# Tuning an antibody Fv against a HicA family toxin

The target, a bacterial HicA family toxin from a type II toxin-antitoxin system: MNLVYSCVLCIITHTNSADIIKRLKADGWYRLNTVGSHHQFKHPTKPGKVTVPHPKKDLPEPTLRSIMKQAGLK

The starting antibody Fv: VH: QVQLQESGPGLVKPSETLSLTCAVSGYSVSSRYYLGWIRQPPGKGLEWIGSIYPSGVTFYNPSLKSRVTISVDTSKNQFSLKLSSVTAADTAVYYCAGGVVPTYGFDNWGQGTLVTVSS VL: QSVLTQPPSVSAAPGQKVTISCSGSSSNIGYEDVSWYQQLPGTAPKKLIYDDNKRPSGIPDRFSGSKSGTSATLGITGLQTGDEADYYCGTDLIGGNYVFGGGTKLEIK

Predicted complex (target, then binder):
């Protein structure tokens, strides 16, 4: 089985918190509130909340993966 | 190619309920298409009344929230607006408008329908 | 009175450039994407700009948008008499509601 991980490298290049927020908004997430540097997002039809630390020039990869998983994005 | 068309009575008596329907063609309301109701009193600016998603989730202008109900009927591809206890201040052109990405605003607008509140 | 403030009117001659401002706060323009709408006399509004500075298909590049801090600006160059209209900014509010600016009448002399 040949697995290609080129999409993982594409995800890594989107580390800026502003870019991730833009992607959330394009998927229909809206800003629910802010608590300090933590911006909370909700989706009208998806469950749960997504929290993004903002502003952040470079999000750590584990944080980015957690945000994407919470938003149901890959 | 999405088309929106408002319909409903053009004249409503004070204290009664204003009721409008927005028919959507060229797109299914069971998809991600969201719809907003916006009004414009003659010679005045645009006022967002509220928005609804096909799921039934609604958002309302706080200044109108106690009097407004927005609903969806996915089997008819239609959205509805009810505004209760109207006064002359509710006289306006009422638009339905919609889009696919809410943060990008309203892509498609109906032609609008004038509703006059008068005895 | 809207939480987004626009000048009531602006005017310019054909061929000139005009800008229309939209002032808000951190809880709207500061955090959220701005759209602009054109309303020609007797017609429904039409979206000109979304996501602060992007044009829908069919909108000429003489219409531009920008944002700085809590203010957004619509720019129109090469003004034509057909540009005489009302212009509205709009944006999300925190919590998922929406708001329009008060509107700006563009007069072409």
């Amino acid at each position: 089985m040949n697995l290609v991980y080129s999409c993982v490298l594409c995800i890594i290049t989107h580390t800026n918190s502003a870019d991730i927020i833009k992607r959330l908004k394009a998927d229909g997430w809206y800003r629910l509130n802010t608590v300090g540097s933590h911006h909370q997002f909700k989706h009208p039809t998806k469950p749960g909340k997504v929290t993004v630390p903002h502003p952040k020039k470079d999000l750590p990869e584990p944080t980015l993966r957690s945000i994407m998983k919470q938003a149901g994005l890959k | 190619q999405v088309q929106l068309q408002e319909s409903g009575p053009g004249l409503v008596k004070p204290s009664e309920t204003l009721s409008l329907t927005c028919a959507v063609s060229g797109y299914s309301v069971s998809s991600r298409y969201y719809l907003g109701w916006i009004r414009q009193p003659p010679g005045k600016g645009l006022e967002w009344i509220g928005s609804i998603y096909p799921s039934g989730v609604t958002f309302y202008n706080p200044s109108l929230k106690s009097r407004v109900t927005i609903s969806v009927d996915t089997s008819k591809n239609q959205f509805s607006l009810k505004l209760s206890s109207v006064t002359a201040a509710d006289t306006a052109v009422y638009y339905c408008a919609g889009g696919v990405v809410p943060t990008y605003g309203f892509d498609n607008w109906g032609q609008g329908t004038l509703v006059t509140v008068s005895s | 009175q809207s939480v987004l403030t626009q000048p009531p009117s602006v005017s310019a001659a054909p061929g000139q450039k005009v800008t229309i401002s939209c002032s808000g706060s951190s809880s709207n323009i500061g955090y959220e994407d701005v759209s602009w709408y054109q309303q020609l006399p007797g017609t429904a509004p039409k979206k000109l700009i979304y996501d602060d500075n992007k044009r829908p298909s069919g909108i000429p590049d003489r219409f531009s948008g920008s944002k700085s801090g809590t203010s957004a600006t619509l720019g129109i160059t090469g003004l034509q008499t057909g540009d005489e209209a009302d212009y509205y900014c709009g944006t999300d509010l925190i919590g998922g509601n929406y708001v329009f600016g008060g509107g700006t009448k563009l007069e072409i002399k």

The site combines a target helix carrying K22, K25, A26 and D27, strands carrying Y30, R31 and H39, and a loop carrying P44. Initially, the light chain meets the basic residues, while the heavy chain lies against A26, D27, Y30 and P44. Numbering is sequential along each chain, not by an antibody scheme. All structures and binding effects here are computed predictions, not experimental findings.

## Light-chain D51S + G95S

Q: Relative to the starting design, is this mutant predicted to bind more tightly or more loosely?

A: Far more loosely. Originally, D51 in CDR-L2 forms a salt bridge with target K22, and G95 in CDR-L3 hydrogen-bonds to target R31, backbone to backbone. The mutant has no reliable modelled placement, so its contacts cannot tell us which change is responsible.

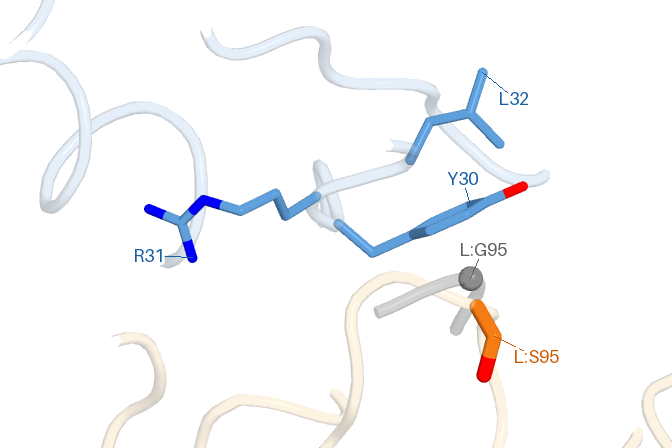
Light-chain G95S laid onto the earlier pose, with the old side chain gray, the new one orange and target Y30, R31 and L32 blue. The close-ups each come from a single predicted structure, whose polar contacts are dashed; a bond that most other predictions lack is treated as absent in the text.

## Heavy-chain T103A + light-chain Y31F

Q: Which better describes this mutant in the predictions: a stronger binder or a weaker one?

A: Stronger. In CDR-H3, alanine rests against target K25 as threonine did. In CDR-L1, Y31 lies against target R31 and H39; F31 also reaches I21, F41 and H54, though its backbone no longer bonds to R31. Removing the hydroxyl may let the ring settle into this partly hydrophobic patch. Heavy-chain Y104 also gains target A26, and light-chain D52 pairs with target K22. Neither change can take sole credit, and both enter the best design so far.

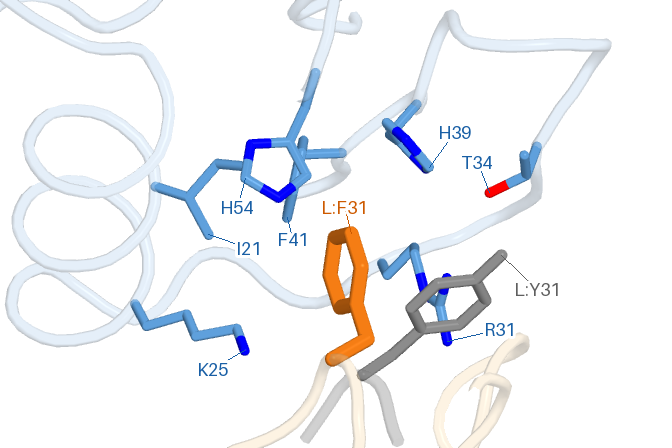
Light-chain Y31F with target I21, K25, R31, T34, H39, F41 and H54.

## Light-chain F31Y + I94L

Q: Are these changes likely to make the binder stickier than the best design so far?

A: No, likely less sticky. Tyrosine gives up target I21, F41 and H54. In CDR-L3, I94 lies along target R31, N33 and T34, whereas leucine, branched differently, keeps only R31. Either loss of packing could matter, and both changes are dropped.

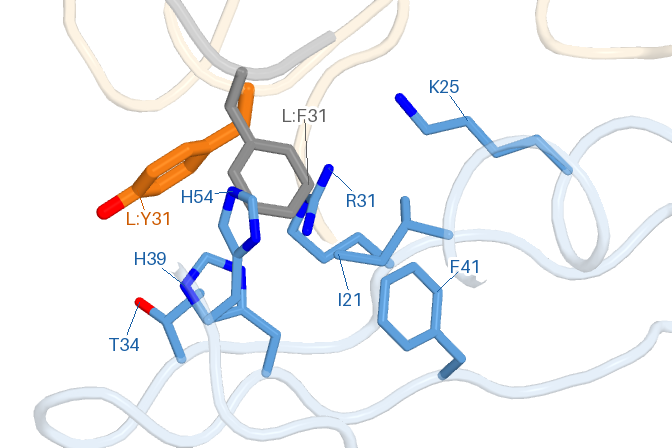
Light-chain F31Y with target I21, K25, R31, T34, H39, F41 and H54.

## Heavy-chain P102S

Q: Would you class its predicted effect as affinity-enhancing, affinity-reducing or neutral?

A: Strongly affinity-reducing. P102 in CDR-H3 sits against target G28, while serine makes no lasting contact. The binder shifts, and heavy-chain Y53, A103 and Y104 lose target P44, K25 and A26, respectively. Proline restricts the backbone, so it probably holds this loop in shape.

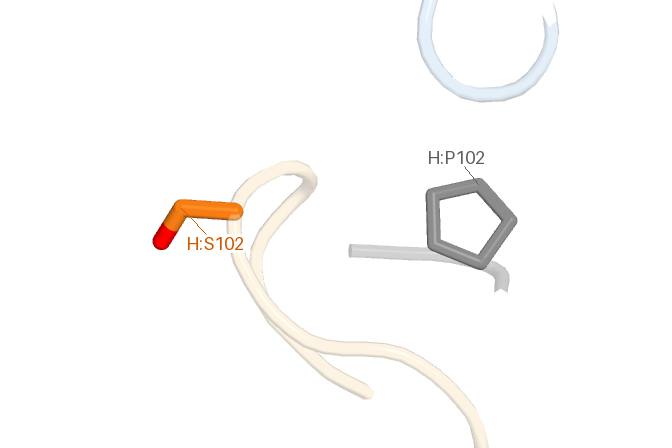
Heavy-chain P102S, with the old binder laid onto the new pose and no target residue close enough to draw.

## Heavy-chain Y104A + light-chain G96P

Q: Are these changes expected to increase affinity?

A: No, a decrease is expected. Trimming Y104 in CDR-H3 removes its contact with target A26. In CDR-L3, proline presses against target Y30, which glycine only grazes, but light-chain D33 and D52 lose salt bridges to target K25 and K22. The missing ring or the stiffened loop could be responsible.

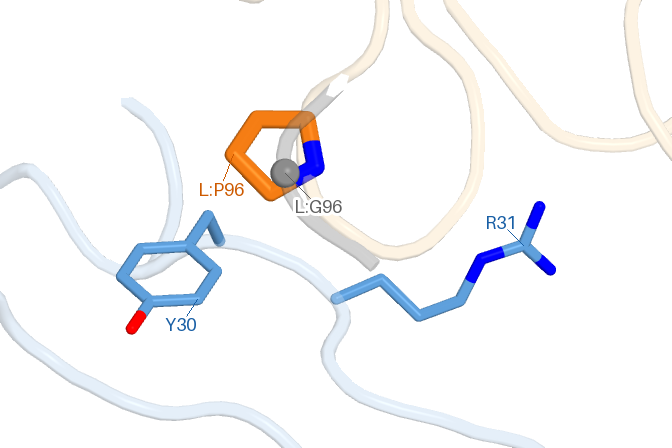
Light-chain G96P with target Y30 and R31.

## Heavy-chain Y53F

Q: Relative to the best design so far, is this mutant a tighter or a looser binder in the model?

A: Tighter. Both rings at this CDR-H2 position lie against target Y30 and P44, and light-chain F31 actually loses its backbone hydrogen bond to target K25, so contacts alone do not explain the gain. Plausibly, this spot prefers a nonpolar group, since burying a hydroxyl costs it its bonds to water. The change is carried forward.

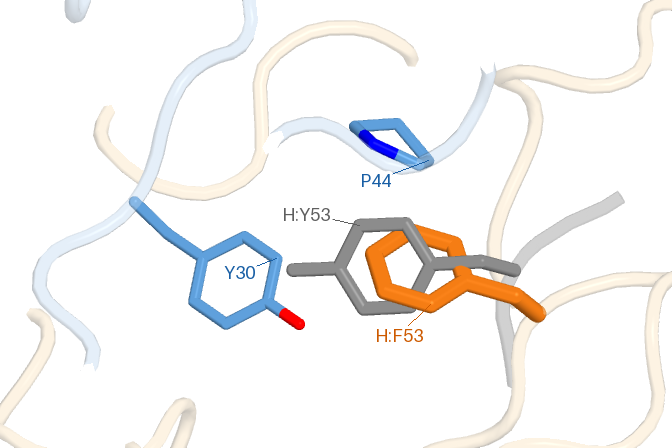
Heavy-chain Y53F with target Y30 and P44.

## Light-chain S27L

Q: Does this mutant come out as a stronger or a weaker predicted binder?

A: Weaker. Serine and leucine at this CDR-L1 position both merely brush target R31, so the contacts offer no explanation. Leucine may leave a hydrophobic group exposed with little to cover it.

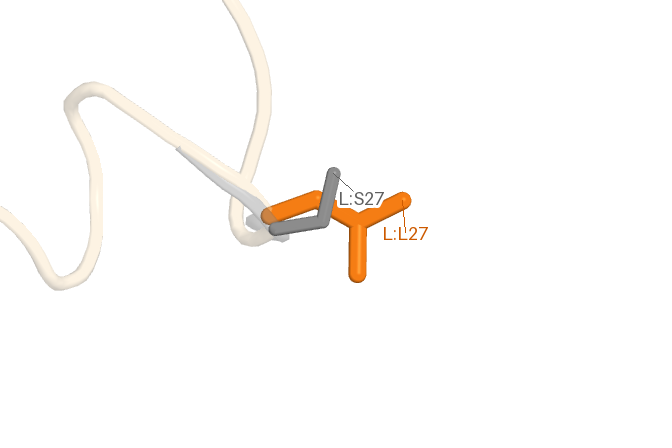
Light-chain S27L, with no target residue close enough to draw.

## Heavy-chain P102H + light-chain D33N

Q: Is this pair likely to make the binder stickier?

A: No, likely far less sticky. Histidine abandons proline's contact with target G28 and only skims K22. In CDR-L1, D33 forms salt bridges with target K22 and K25, which neutral asparagine cannot do. The binder shifts, pulling heavy-chain F53 off target Y30 and P44. Since replacing P102 alone is already costly, the share due to D33N is unclear.

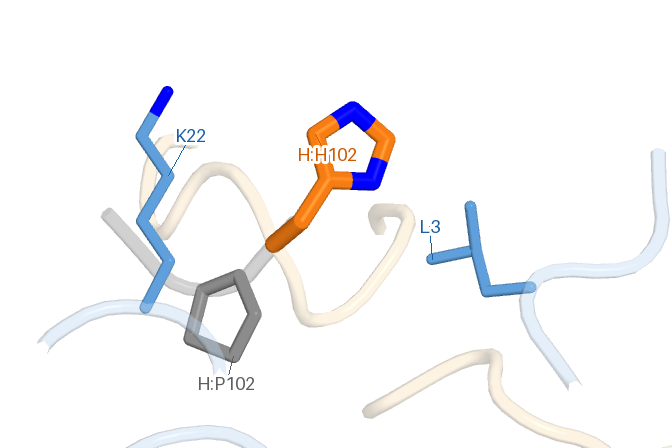
Heavy-chain P102H with target L3 and K22, the old binder laid onto the new pose.

## Light-chain S27E

Q: In the predictions, is this change affinity-enhancing, affinity-reducing or neutral?

A: About neutral. Where serine has only a glancing contact with target R31, glutamate makes a backbone hydrogen bond, but no salt bridge. Taken with the leucine mutant, this suggests a peripheral position more comfortable with polar side chains. Serine stays.

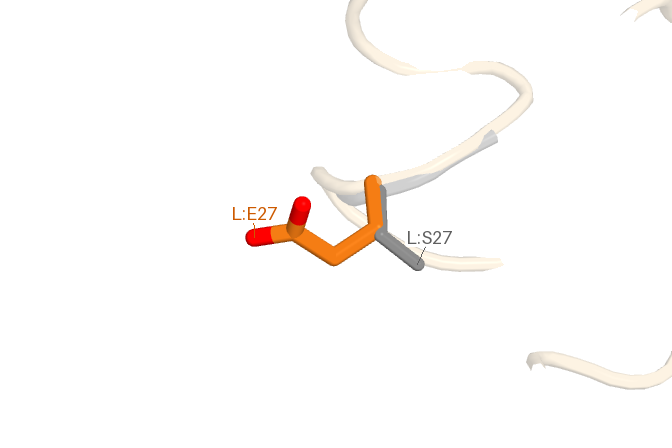
Light-chain S27E, with no target residue near enough to show.

## Heavy-chain R32L + F59I

Q: Should we expect affinity to rise?

A: No, little difference is expected. In CDR-H1, leucine loses the hydrogen bond from R32 to the backbone of target D27. In CDR-H2, isoleucine takes over the contact of F59 with target Y30, and heavy-chain P102 reaches Y30 too. The arginine's bond seems dispensable or compensated for. Neither change is kept.

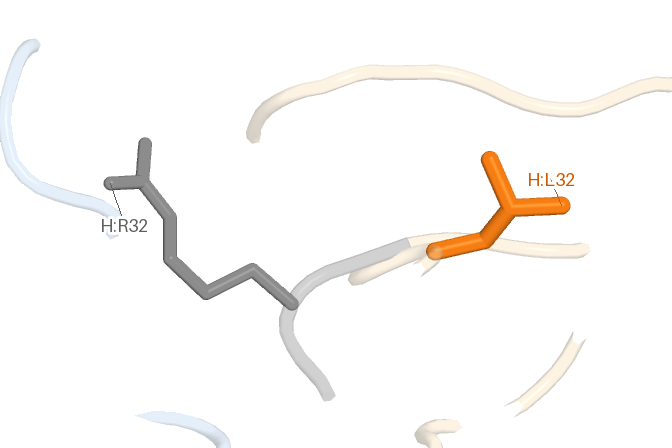
Heavy-chain R32L, with the old binder laid onto the new pose and no target residue close enough to draw.

## Light-chain F31Y + I94L, with heavy-chain F53 present

Q: Against the best design so far, is this pair now predicted to bind more tightly or more loosely?

A: Far more loosely. Tyrosine keeps target R31, H39 and H54 but again loses I21 and F41. Leucine retains target R31 and N33 while trading T34 for L32. A hydroxyl may be unwelcome at position 31, but I94L could equally contribute.

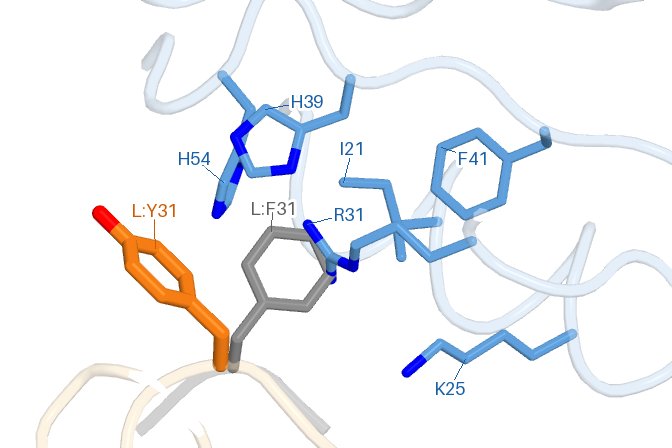
Light-chain F31Y with target I21, K25, R31, H39, F41 and H54.

## Light-chain D51S + D92T

Q: Does the model make this mutant a stronger binder or a weaker one?

A: Stronger. S51 gives up the salt bridge to target K22 and scarcely reaches it. In CDR-L3, D92 only grazes target K25, and threonine has no persistent contact. Meanwhile, light-chain F31 regains its backbone bond to target K25, and light-chain G95 adds one to target L32.

Light-chain D33 and D52 still pair with K22, so the removed acids may be surplus, though neither change is tested alone. Both enter the best design so far. Tolerance of D51S here casts suspicion on G95S in the earlier pairing, albeit in a different background.

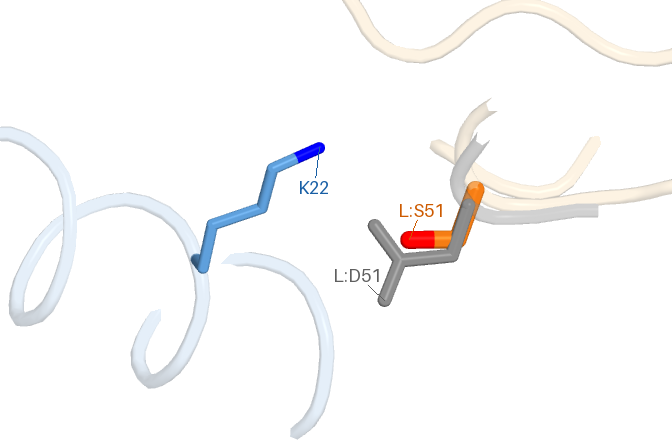
Light-chain D51S with target K22.

## Light-chain G96R

Q: Is this change likely to make the binder stickier?

A: No, likely less sticky. Arginine lies against target Y30, which glycine hardly reaches, but heavy-chain F59 loses Y30 and light-chain G95 loses its backbone bond to target L32. As with proline, a new contact comes with losses elsewhere, suggesting that glycine's small size or flexibility suits this turn.

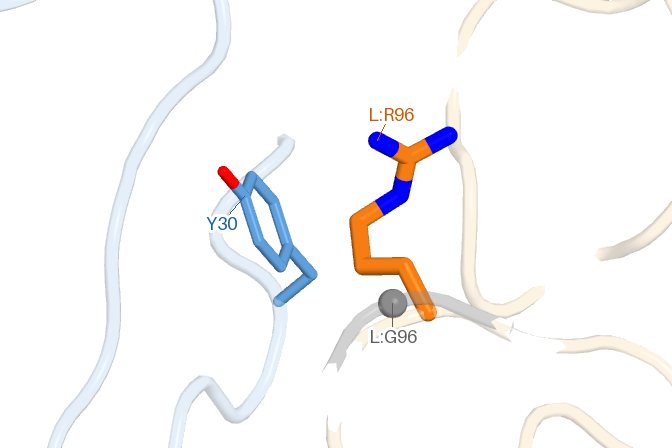
Light-chain G96R with target Y30.

## Heavy-chain F53Y + P102D

Q: How would you categorise the predicted effect: affinity-enhancing, affinity-reducing or neutral?

A: Strongly affinity-reducing. Tyrosine keeps target P44 but loses Y30. Aspartate leaves target G28 and only brushes A26, while neighbouring heavy-chain A103 and Y104 lose target K25 and A26. This again fits proline shaping CDR-H3, although the restored hydroxyl probably costs something too.

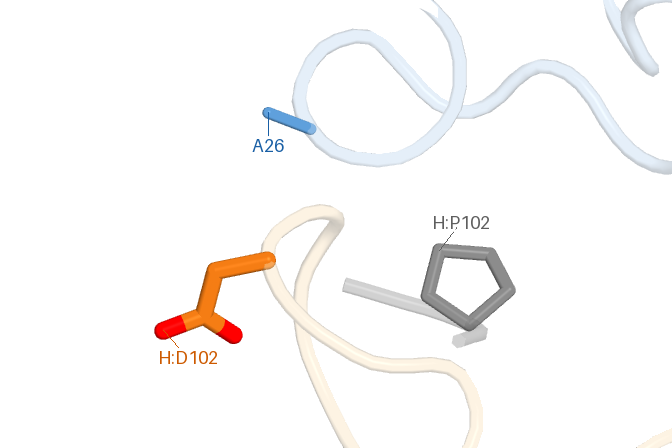
Heavy-chain P102D with target A26, the old binder laid onto the new pose.

## Heavy-chain F53Y + light-chain F31D

Q: Is an increase in affinity expected from this pair?

A: No, a decrease is expected. Y53 again loses target Y30. D31 keeps the backbone bond to target K25 and contact with R31, but leaves I21, H39, F41 and H54, and forms no salt bridge. Both changes put polar groups on apparently hydrophobic spots, and their effects cannot be separated.

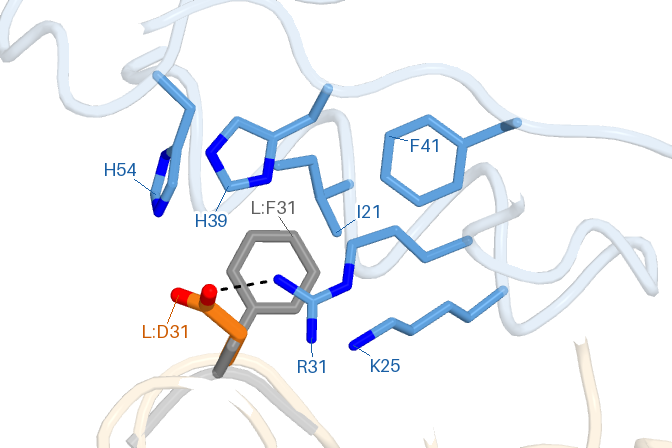
Light-chain F31D with target I21, K25, R31, H39, F41 and H54.

## Heavy-chain F53I + light-chain F31I

Q: Is this mutant predicted to be tighter or looser than the best design so far?

A: Neither; it is about the same. I53 keeps target Y30 and P44. I31 keeps target R31, H39, H54 and the backbone bond to K25, but misses I21 and F41. Heavy-chain P54 and P102 pick up target T45 and Y30, perhaps offsetting losses that include light-chain D33's salt bridge to target K25. Nonpolar character may matter more than aromaticity here. The phenylalanines stay.

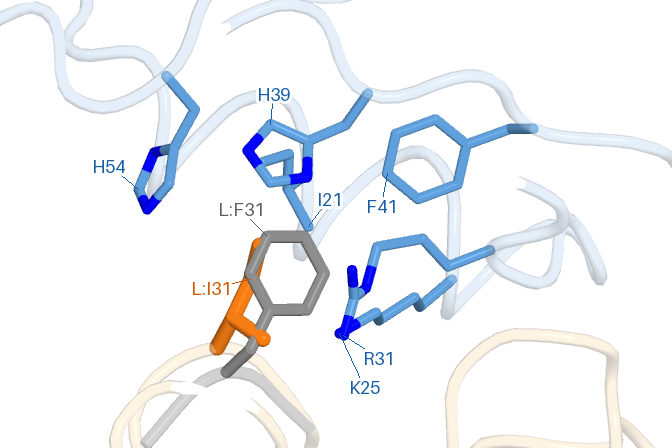
Light-chain F31I with target I21, K25, R31, H39, F41 and H54.

## What this target wants from a binder

The best design overall carries heavy-chain Y53F + T103A and light-chain Y31F + D51S + D92T. It is predicted to bind far better than the start, with a confidently modelled interface.

Its sequence: VH: QVQLQESGPGLVKPSETLSLTCAVSGYSVSSRYYLGWIRQPPGKGLEWIGSIFPSGVTFYNPSLKSRVTISVDTSKNQFSLKLSSVTAADTAVYYCAGGVVPAYGFDNWGQGTLVTVSS VL: QSVLTQPPSVSAAPGQKVTISCSGSSSNIGFEDVSWYQQLPGTAPKKLIYSDNKRPSGIPDRFSGSKSGTSATLGITGLQTGDEADYYCGTTLIGGNYVFGGGTKLEIK

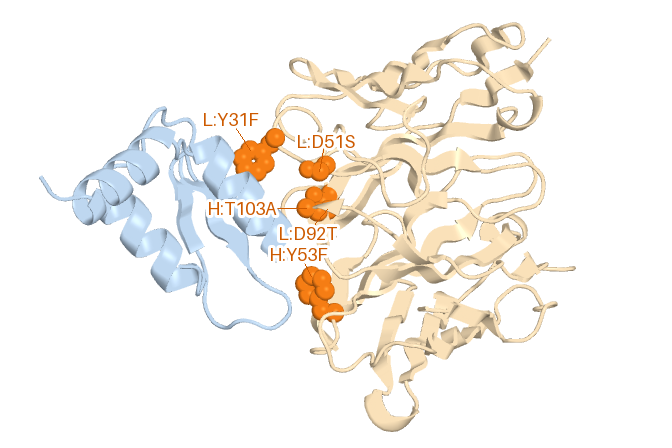
The final complex, with the target pale blue, the binder pale orange and side chains that differ from the start as orange spheres.

The predictions favor nonpolar side chains at light-chain 31, against the target patch around R31, H39 and F41, and at heavy-chain 53, against target Y30 and P44. Phenylalanine serves at both, and a pair of isoleucines does about as well. In CDR-H3, the favored design has P102 against target G28, a small A103 against K25 and Y104 against A26.

Light-chain acids E32, D33 and D52 meet target K22, K25 and R31, yet not every nearby acid appears necessary. Light-chain I94 and G95 follow the target strand from R31, through packing and backbone hydrogen bonds respectively.

The predictions argue most strongly against replacing heavy-chain P102. They also disfavor tyrosine at heavy-chain 53, leucine at light-chain 27 and arginine at light-chain 96. Polar groups at light-chain 31 and replacements of light-chain G95 look risky too, though that evidence comes only from paired changes.